Designing a minibinder against a phage gp6-like head-tail connector protein

The target was the phage gp6-like head-tail connector protein from Corynebacterium.

Target sequence: MKIILADLESWLDIRLTGNERDVAESIIEAVNVTVTKWHGDPDTWEKRFHTGAVMLAAHLWHRRGTPGGVTAFGDEGRLYVQKHDPQAAMLLGLGGWTIPRVG

Starting binder sequence: SKKEVAREIIEKLKEYLEKGEYTKEGLKEVADLALDIVMALKGKNKIKLAKTIHNLYVLADNPDQPSKEILKEAIKDFEEYLNQ

Predicted structure:
Amino acid sequence: MKIILADLESWLDIRLTGNERDVAESIIEAVNVTVTKWHGDPDTWEKRFHTGAVMLAAHLWHRRGTPGGVTAFGDEGRLYVQKHDPQAAMLLGLGGWTIPRVG
Amino acid sequence: SKKEVAREIIEKLKEYLEKGEYTKEGLKEVADLALDIVMALKGKNKIKLAKTIHNLYVLADNPDQPSKEILKEAIKDFEEYLNQ
Repeated sequence: MKIILADLESWLDIRLTGNERDVAESIIEAVNVTVTKWHGDPDTWEKRFHTGAVMLAAHLWHRRGTPGGVTAFGDEGRLYVQKHDPQAAMLLGLGGWTIPRVG
Repeated sequence: SKKEVAREIIEKLKEYLEKGEYTKEGLKEVADLALDIVMALKGKNKIKLAKTIHNLYVLADNPDQPSKEILKEAIKDFEEYLNQ
């Protein structure tokens, strides 16, 4: 299931209104699009992917004023998350904590 | 309640620890329940339990590599949650 504003507000323990809400909604859309590319239809997501997506959205929210923050995520995808948010990467199944593969 | 859910998680994990055996589906169900607790937490306990839950998913995804230590740590972490 896609993440929604309420999920992010609950994780951050704040209420988002005005411009901050608009920024948060943009981040949520980018995260949902990207995680859909990684794991397919949101209606089939494992629960850990949903929680990891909320964590990632919260990470991007905290970096929203940083040049290249949300843009770097969109451009680099998996590498960005593995590098900058290893806890989210763990739940999203993005390596780092997975068993190494031969090859 | 969240505390009742935590007790169920502990009971199931102890059962798995005693048997030395669990199914992928069973352990994923336990981990899924545990994520509901994490979503309700605040502060650094949230991050600690997220790590613990990830390790349960790793066990579920790797049935040929069982670990009593991961089960014991998870039990300990949820018992600590119950005592808060």

The structures and outcomes described here are computed predictions, and none has been verified by experiment.

The first round changed the binder's lysine 42 to tryptophan, a predicted loss for binding. From its loop, Lys42 had lain against the target's Asp13 and formed a salt bridge with it. With tryptophan the complex could not be modelled reliably, perhaps because a bulky, neutral ring offers little to a carboxylate.

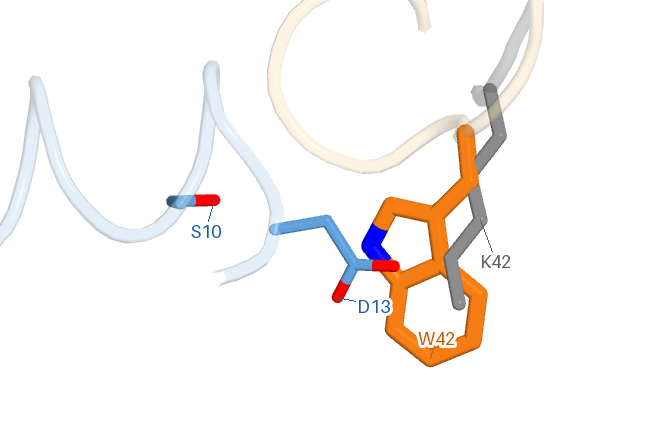
Lysine 42 to tryptophan near the target's Ser10 and Asp13, with the old side chain gray, the new one orange and target residues blue. Only one of the repeated predictions is pictured each time, with dashes for its possible hydrogen bonds; the text goes by what most predictions agree on, which may be fewer bonds.

Computationally, the binder carrying methionine 39 to phenylalanine, in helix 2, bound more favorably than the starting design, and it became the incumbent. Both side chains touched the target's Trp11 and Val54, so the rigid ring probably filled the same hydrophobic site better. The gain came even though the binder's Lys46 lost its hydrogen bond to the Trp11 backbone.

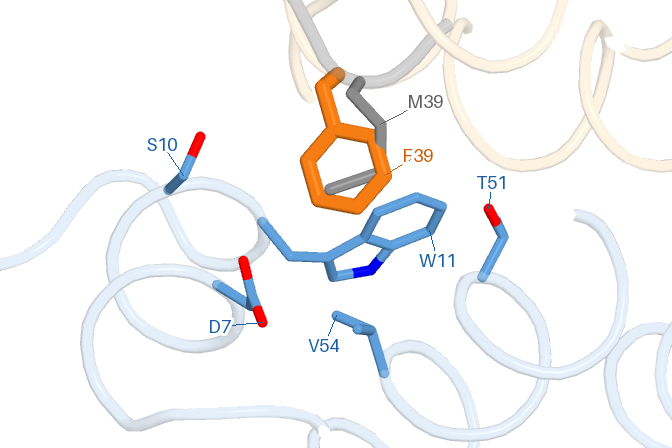
Methionine 39 to phenylalanine, with the target's Asp7, Ser10, Trp11, Thr51 and Val54.

The predicted consequence of swapping leucine 35 to isoleucine was greatly weakened binding. This helix 2 leucine had nestled against the target's Lys47, Arg48 and Thr51, whereas the variant had no dependable placement. The two side chains are isomers, so shape was the likely issue: isoleucine branches closer to the backbone.

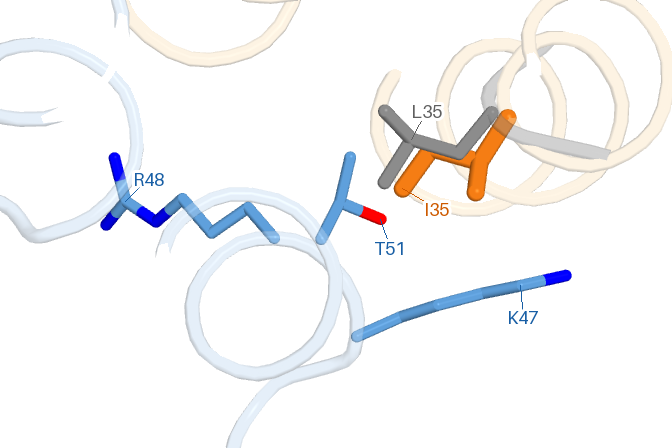
Leucine 35 to isoleucine, with the target's Lys47, Arg48 and Thr51.

Valine 58 to tyrosine, in helix 3, was a modelled loss for binding. Valine had touched the target's Ile99, and tyrosine met Trp97 instead. The ring may have been too large to sit comfortably against this target loop.

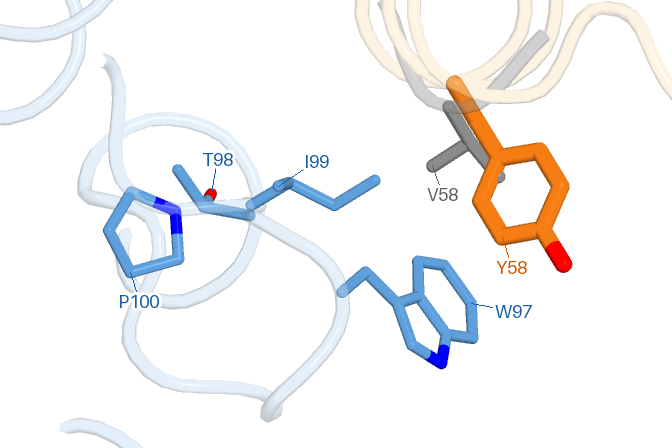
Valine 58 to tyrosine, with the target's Trp97, Thr98, Ile99 and Pro100.

In the calculations, a binder combining lysine 28 to arginine, leucine 35 to alanine and histidine 54 to lysine bound far less favorably than the incumbent, and its position was uncertain. Lys28, in helix 2, had paired with the target's Glu46 while lying near the like-charged Arg48. His54, in helix 3, had touched the target's Met90 and hydrogen-bonded to its backbone. Trimming Leu35 was a plausible cause, given the isoleucine result, but the three effects could not be separated.

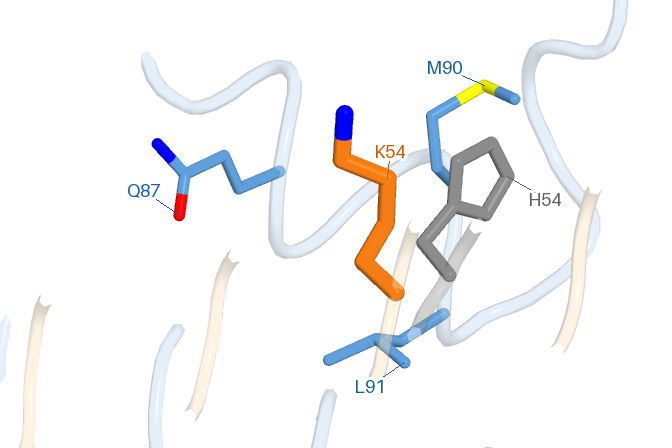
Histidine 54 to lysine, with the target's Gln87, Met90 and Leu91.

The next round joined lysine 42 to arginine, tyrosine 57 to glutamine and leucine 59 to phenylalanine, and predicted binding weakened sharply. In helix 3, Tyr57 had rested on the target's Arg48 and Leu91, and Leu59 on its Ile99. Arginine kept the charge facing Asp13, while glutamine gave up an aromatic surface, but with no trustworthy model of the complex the blame could not be assigned.

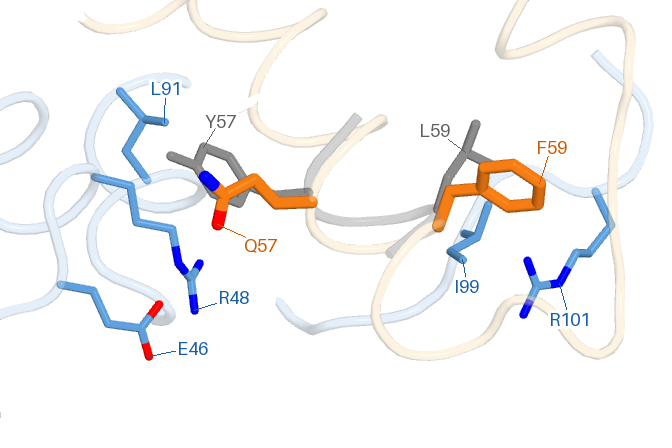
Tyrosine 57 to glutamine and leucine 59 to phenylalanine, with the target's Glu46, Arg48, Leu91, Ile99 and Arg101.

Together, lysine 28 to asparagine, aspartate 32 to tyrosine and histidine 54 to leucine were a large predicted loss, leaving the binding mode unresolved. Asp32, in helix 2, had lain against the target's Lys47, sharing a hydrogen bond that involved the backbone. The swaps removed the charges facing both Glu46 and Lys47, which may have mattered, though the leucine's own effect remained unknown.

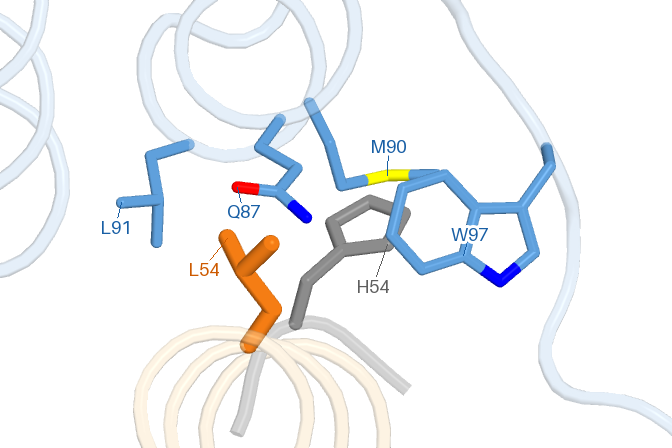
Histidine 54 to leucine, with the target's Gln87, Met90, Leu91 and Trp97.

A binder with phenylalanine 39 to tyrosine, lysine 46 to methionine and aspartate 61 to tryptophan was computed to bind much less favorably than the incumbent. It could not be placed with any assurance. Phe39 and the helix 3 residue Lys46 had both touched the target's Trp11, and Asp61, further along helix 3, had formed a salt bridge with its Arg48. A hydroxyl in a hydrophobic site, the lost charges or the added bulk could each have contributed.

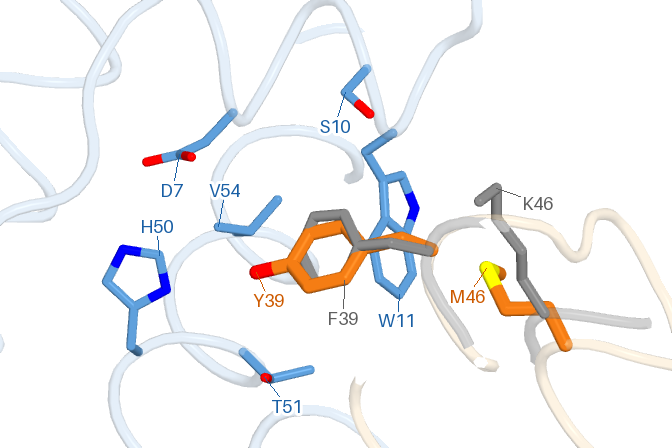
Phenylalanine 39 to tyrosine and lysine 46 to methionine, with the target's Asp7, Ser10, Trp11, His50, Thr51 and Val54.

The modelled consequence of tyrosine 57 to glutamate was weakened binding. An acid might have paired with the target's Arg48, but no convincing arrangement emerged. The ring's broad contact with Arg48 and Leu91 was probably worth more than a charge, a reading consistent with the earlier glutamine variant.

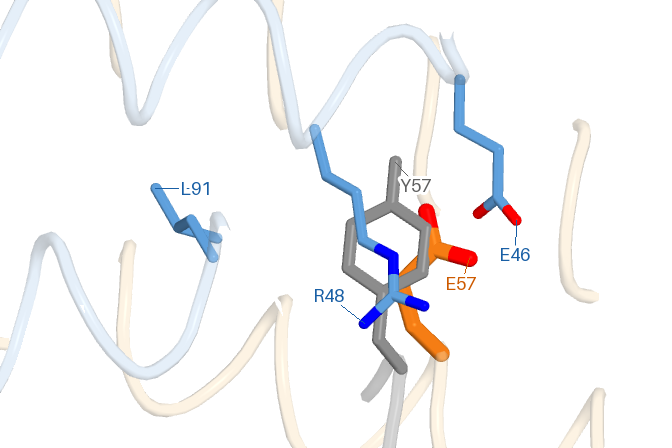
Tyrosine 57 to glutamate, with the target's Glu46, Arg48 and Leu91.

Lysine 51 to glutamine, in the binder's helix 3, was predicted to be binding-neutral. The lysine had no consistent partner, whereas glutamine reached the target's Met90, and the binder's Lys46 regained its hydrogen bond to the Trp11 backbone. These additions apparently counted for little, and the swap was not kept.

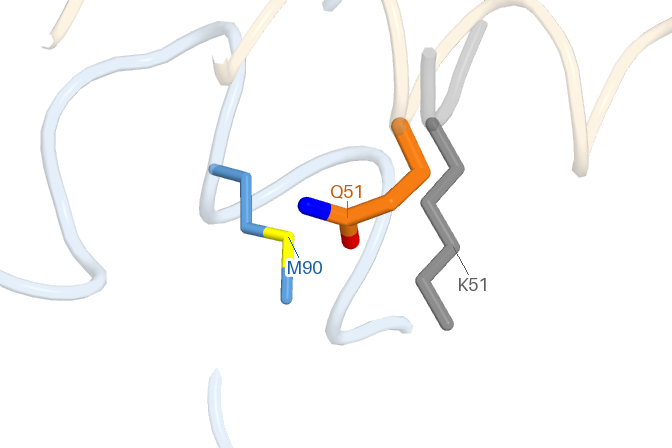
Lysine 51 to glutamine, with the target's Met90.

Computationally, the binder carrying valine 58 to alanine bound comparably to the incumbent, which stayed in place. Like tyrosine, alanine exchanged the target's Ile99 for Trp97. That change of partner was therefore unlikely to explain the tyrosine's penalty, and bulk remained the better explanation.

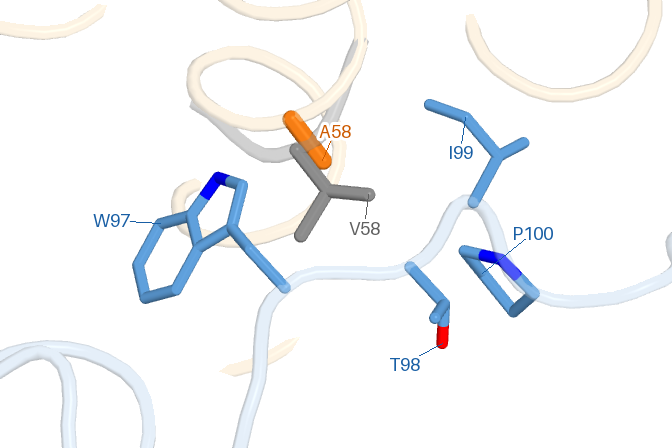
Valine 58 to alanine, with the target's Trp97, Thr98, Ile99 and Pro100.

Swapping leucine 59 to alanine preserved predicted binding, again leaving the incumbent unchanged. The contact with the target's Ile99 disappeared, as did the salt bridge from the binder's Asp61 to Arg48. Neither seemed essential in this background.

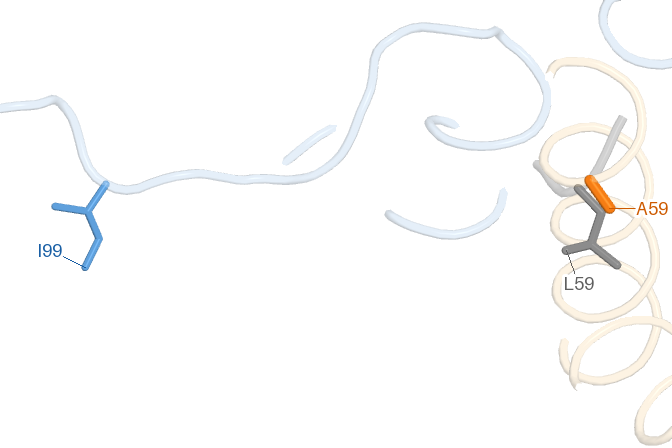
Leucine 59 to alanine, with the target's Ile99.

Histidine 54 to isoleucine was a predicted gain for binding and was carried forward. It gave up the hydrogen bond to the target's Met90 backbone but spread its contact over Gln87, Met90 and Leu91, suggesting that this largely hydrophobic patch suited an aliphatic side chain. The binder's Asn62 also reached Ile99, and its Lys28 no longer sat close to Arg48. Leucine here had fared badly, but only alongside two other swaps.

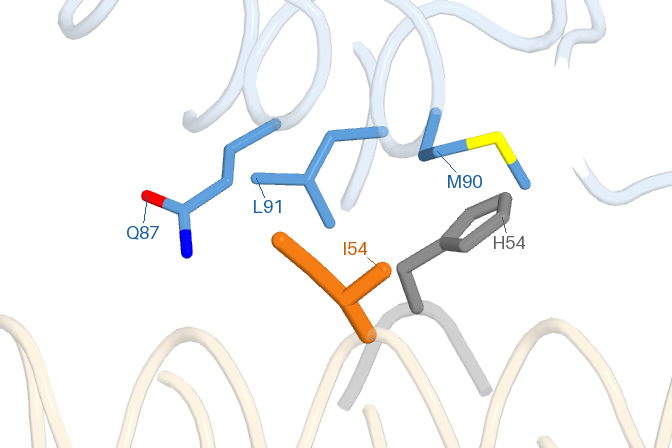
Histidine 54 to isoleucine, with the target's Gln87, Met90 and Leu91.

A binder combining leucine 41 to alanine, alanine 50 to lysine and valine 58 to alanine was computed to bind far more favorably than the incumbent, and replaced it. Loop position 41 had no lasting target contact before or after. In helix 3, Lys50 lay along the target's Trp11 and hydrogen-bonded to its backbone, where alanine had engaged nothing. Val58 had by then been touching Met90 and Trp97, and Ala58 added Ile99.

Elsewhere, the binder's Phe39 and Lys46 gained backbone hydrogen bonds with the target's Ser10, and its Ile54 reached Met55, while Leu35 let go of Arg48. Lys50 was an attractive explanation, since Ala58 alone had been neutral in an earlier background, but the gain could be credited only to the three swaps together.

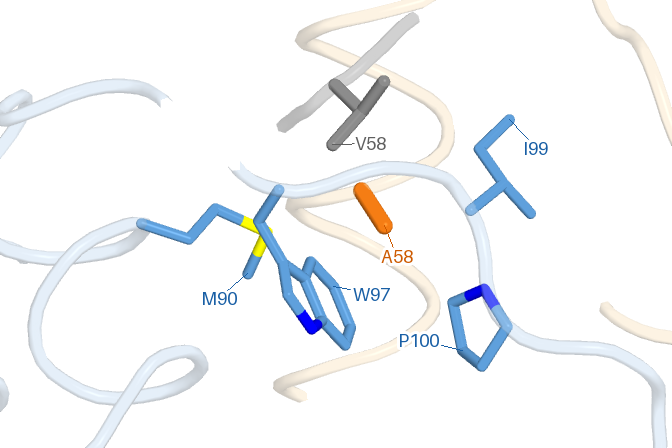
Valine 58 to alanine, with the target's Met90, Trp97, Ile99 and Pro100.

The predicted consequence of phenylalanine 39 to glutamate was severely weakened binding. The ring had been surrounded by the target's Asp7, Ser10, Trp11, Thr51 and Val54, whereas glutamate made only a hydrogen bond to Ser10. The binder also lost the contacts from Val38 to Trp11, Lys42 to Asp13 and Lys46 to the Ser10 backbone. A carboxylate in a hydrophobic site beside Asp7 probably unsettled the whole neighborhood.

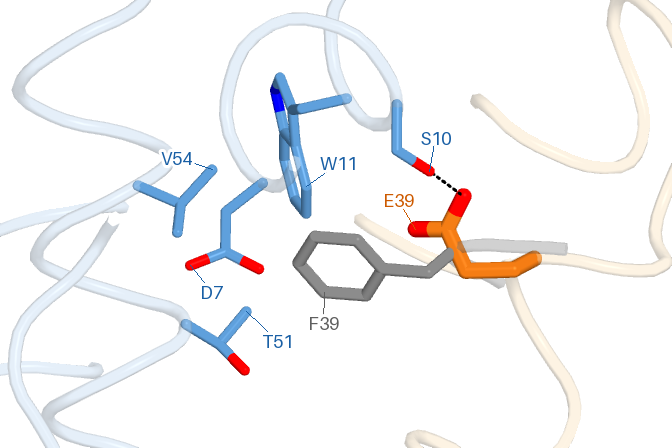
Phenylalanine 39 to glutamate, with the target's Asp7, Ser10, Trp11, Thr51 and Val54.

Aspartate 32 to serine, phenylalanine 39 to leucine and lysine 50 to arginine were together a large modelled loss, with no credible docking arrangement. They altered the contact with the target's Lys47 and two contacts with its Trp11 at once. Losing the ring may have hurt, but none of these swaps was tested alone.

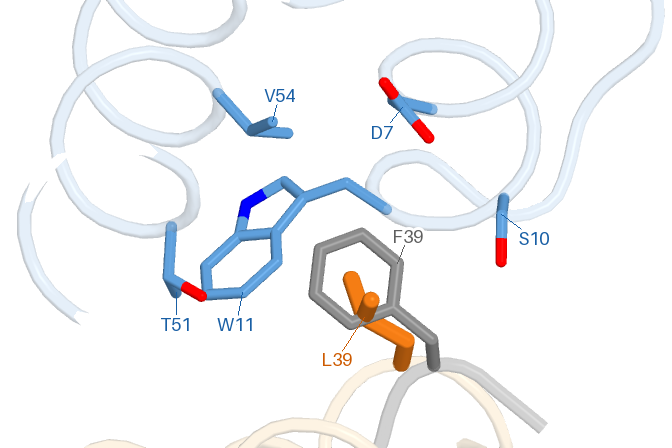
Phenylalanine 39 to leucine, with the target's Asp7, Ser10, Trp11, Thr51 and Val54.

The best design overall carried methionine 39 to phenylalanine, leucine 41 to alanine, alanine 50 to lysine, histidine 54 to isoleucine and valine 58 to alanine. It was predicted to bind far better than the starting design, with a confidently modelled interface.

Final binder sequence: SKKEVAREIIEKLKEYLEKGEYTKEGLKEVADLALDIVFAAKGKNKIKLKKTIINLYALADNPDQPSKEILKEAIKDFEEYLNQ

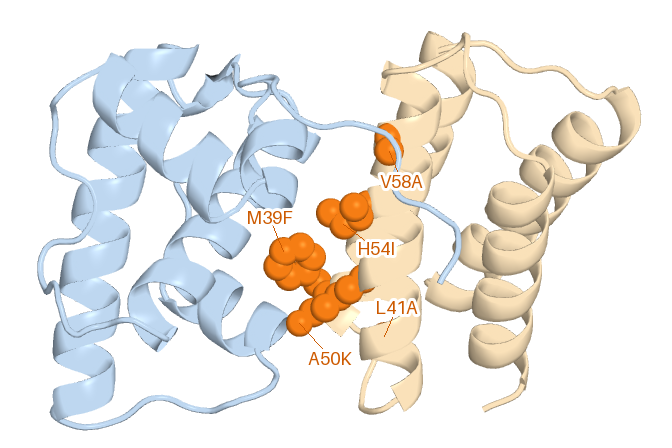
The whole final complex, with the target pale blue, the binder pale orange and the side chains that differ from the start as orange spheres.

The predictions favored a binder that covered two largely hydrophobic patches on this target. At the first, around Trp11 and Val54, they favored phenylalanine at binder position 39, accompanied by lysines at 46 and 50 that lay along Trp11 and hydrogen-bonded to the target backbone. At the second, around Met90, Leu91 and Trp97, they favored isoleucine at binder position 54 and a small residue at 58. Leucine at 35 against the target's Lys47 and Thr51, and tyrosine at 57 against its Arg48 and Leu91, were both worth keeping.

Around these patches, the favored design paired its Lys42 with the target's Asp13, Lys28 with Glu46, Asp36 with Lys47 and Asp61 with Arg48, although only Lys42 was swapped on its own. Binder positions 51 and 59 tolerated the changes tried there singly. The predictions argued against an acid at binder position 39 or 57, a large ring at 42 or 58, and branching near the backbone at 35.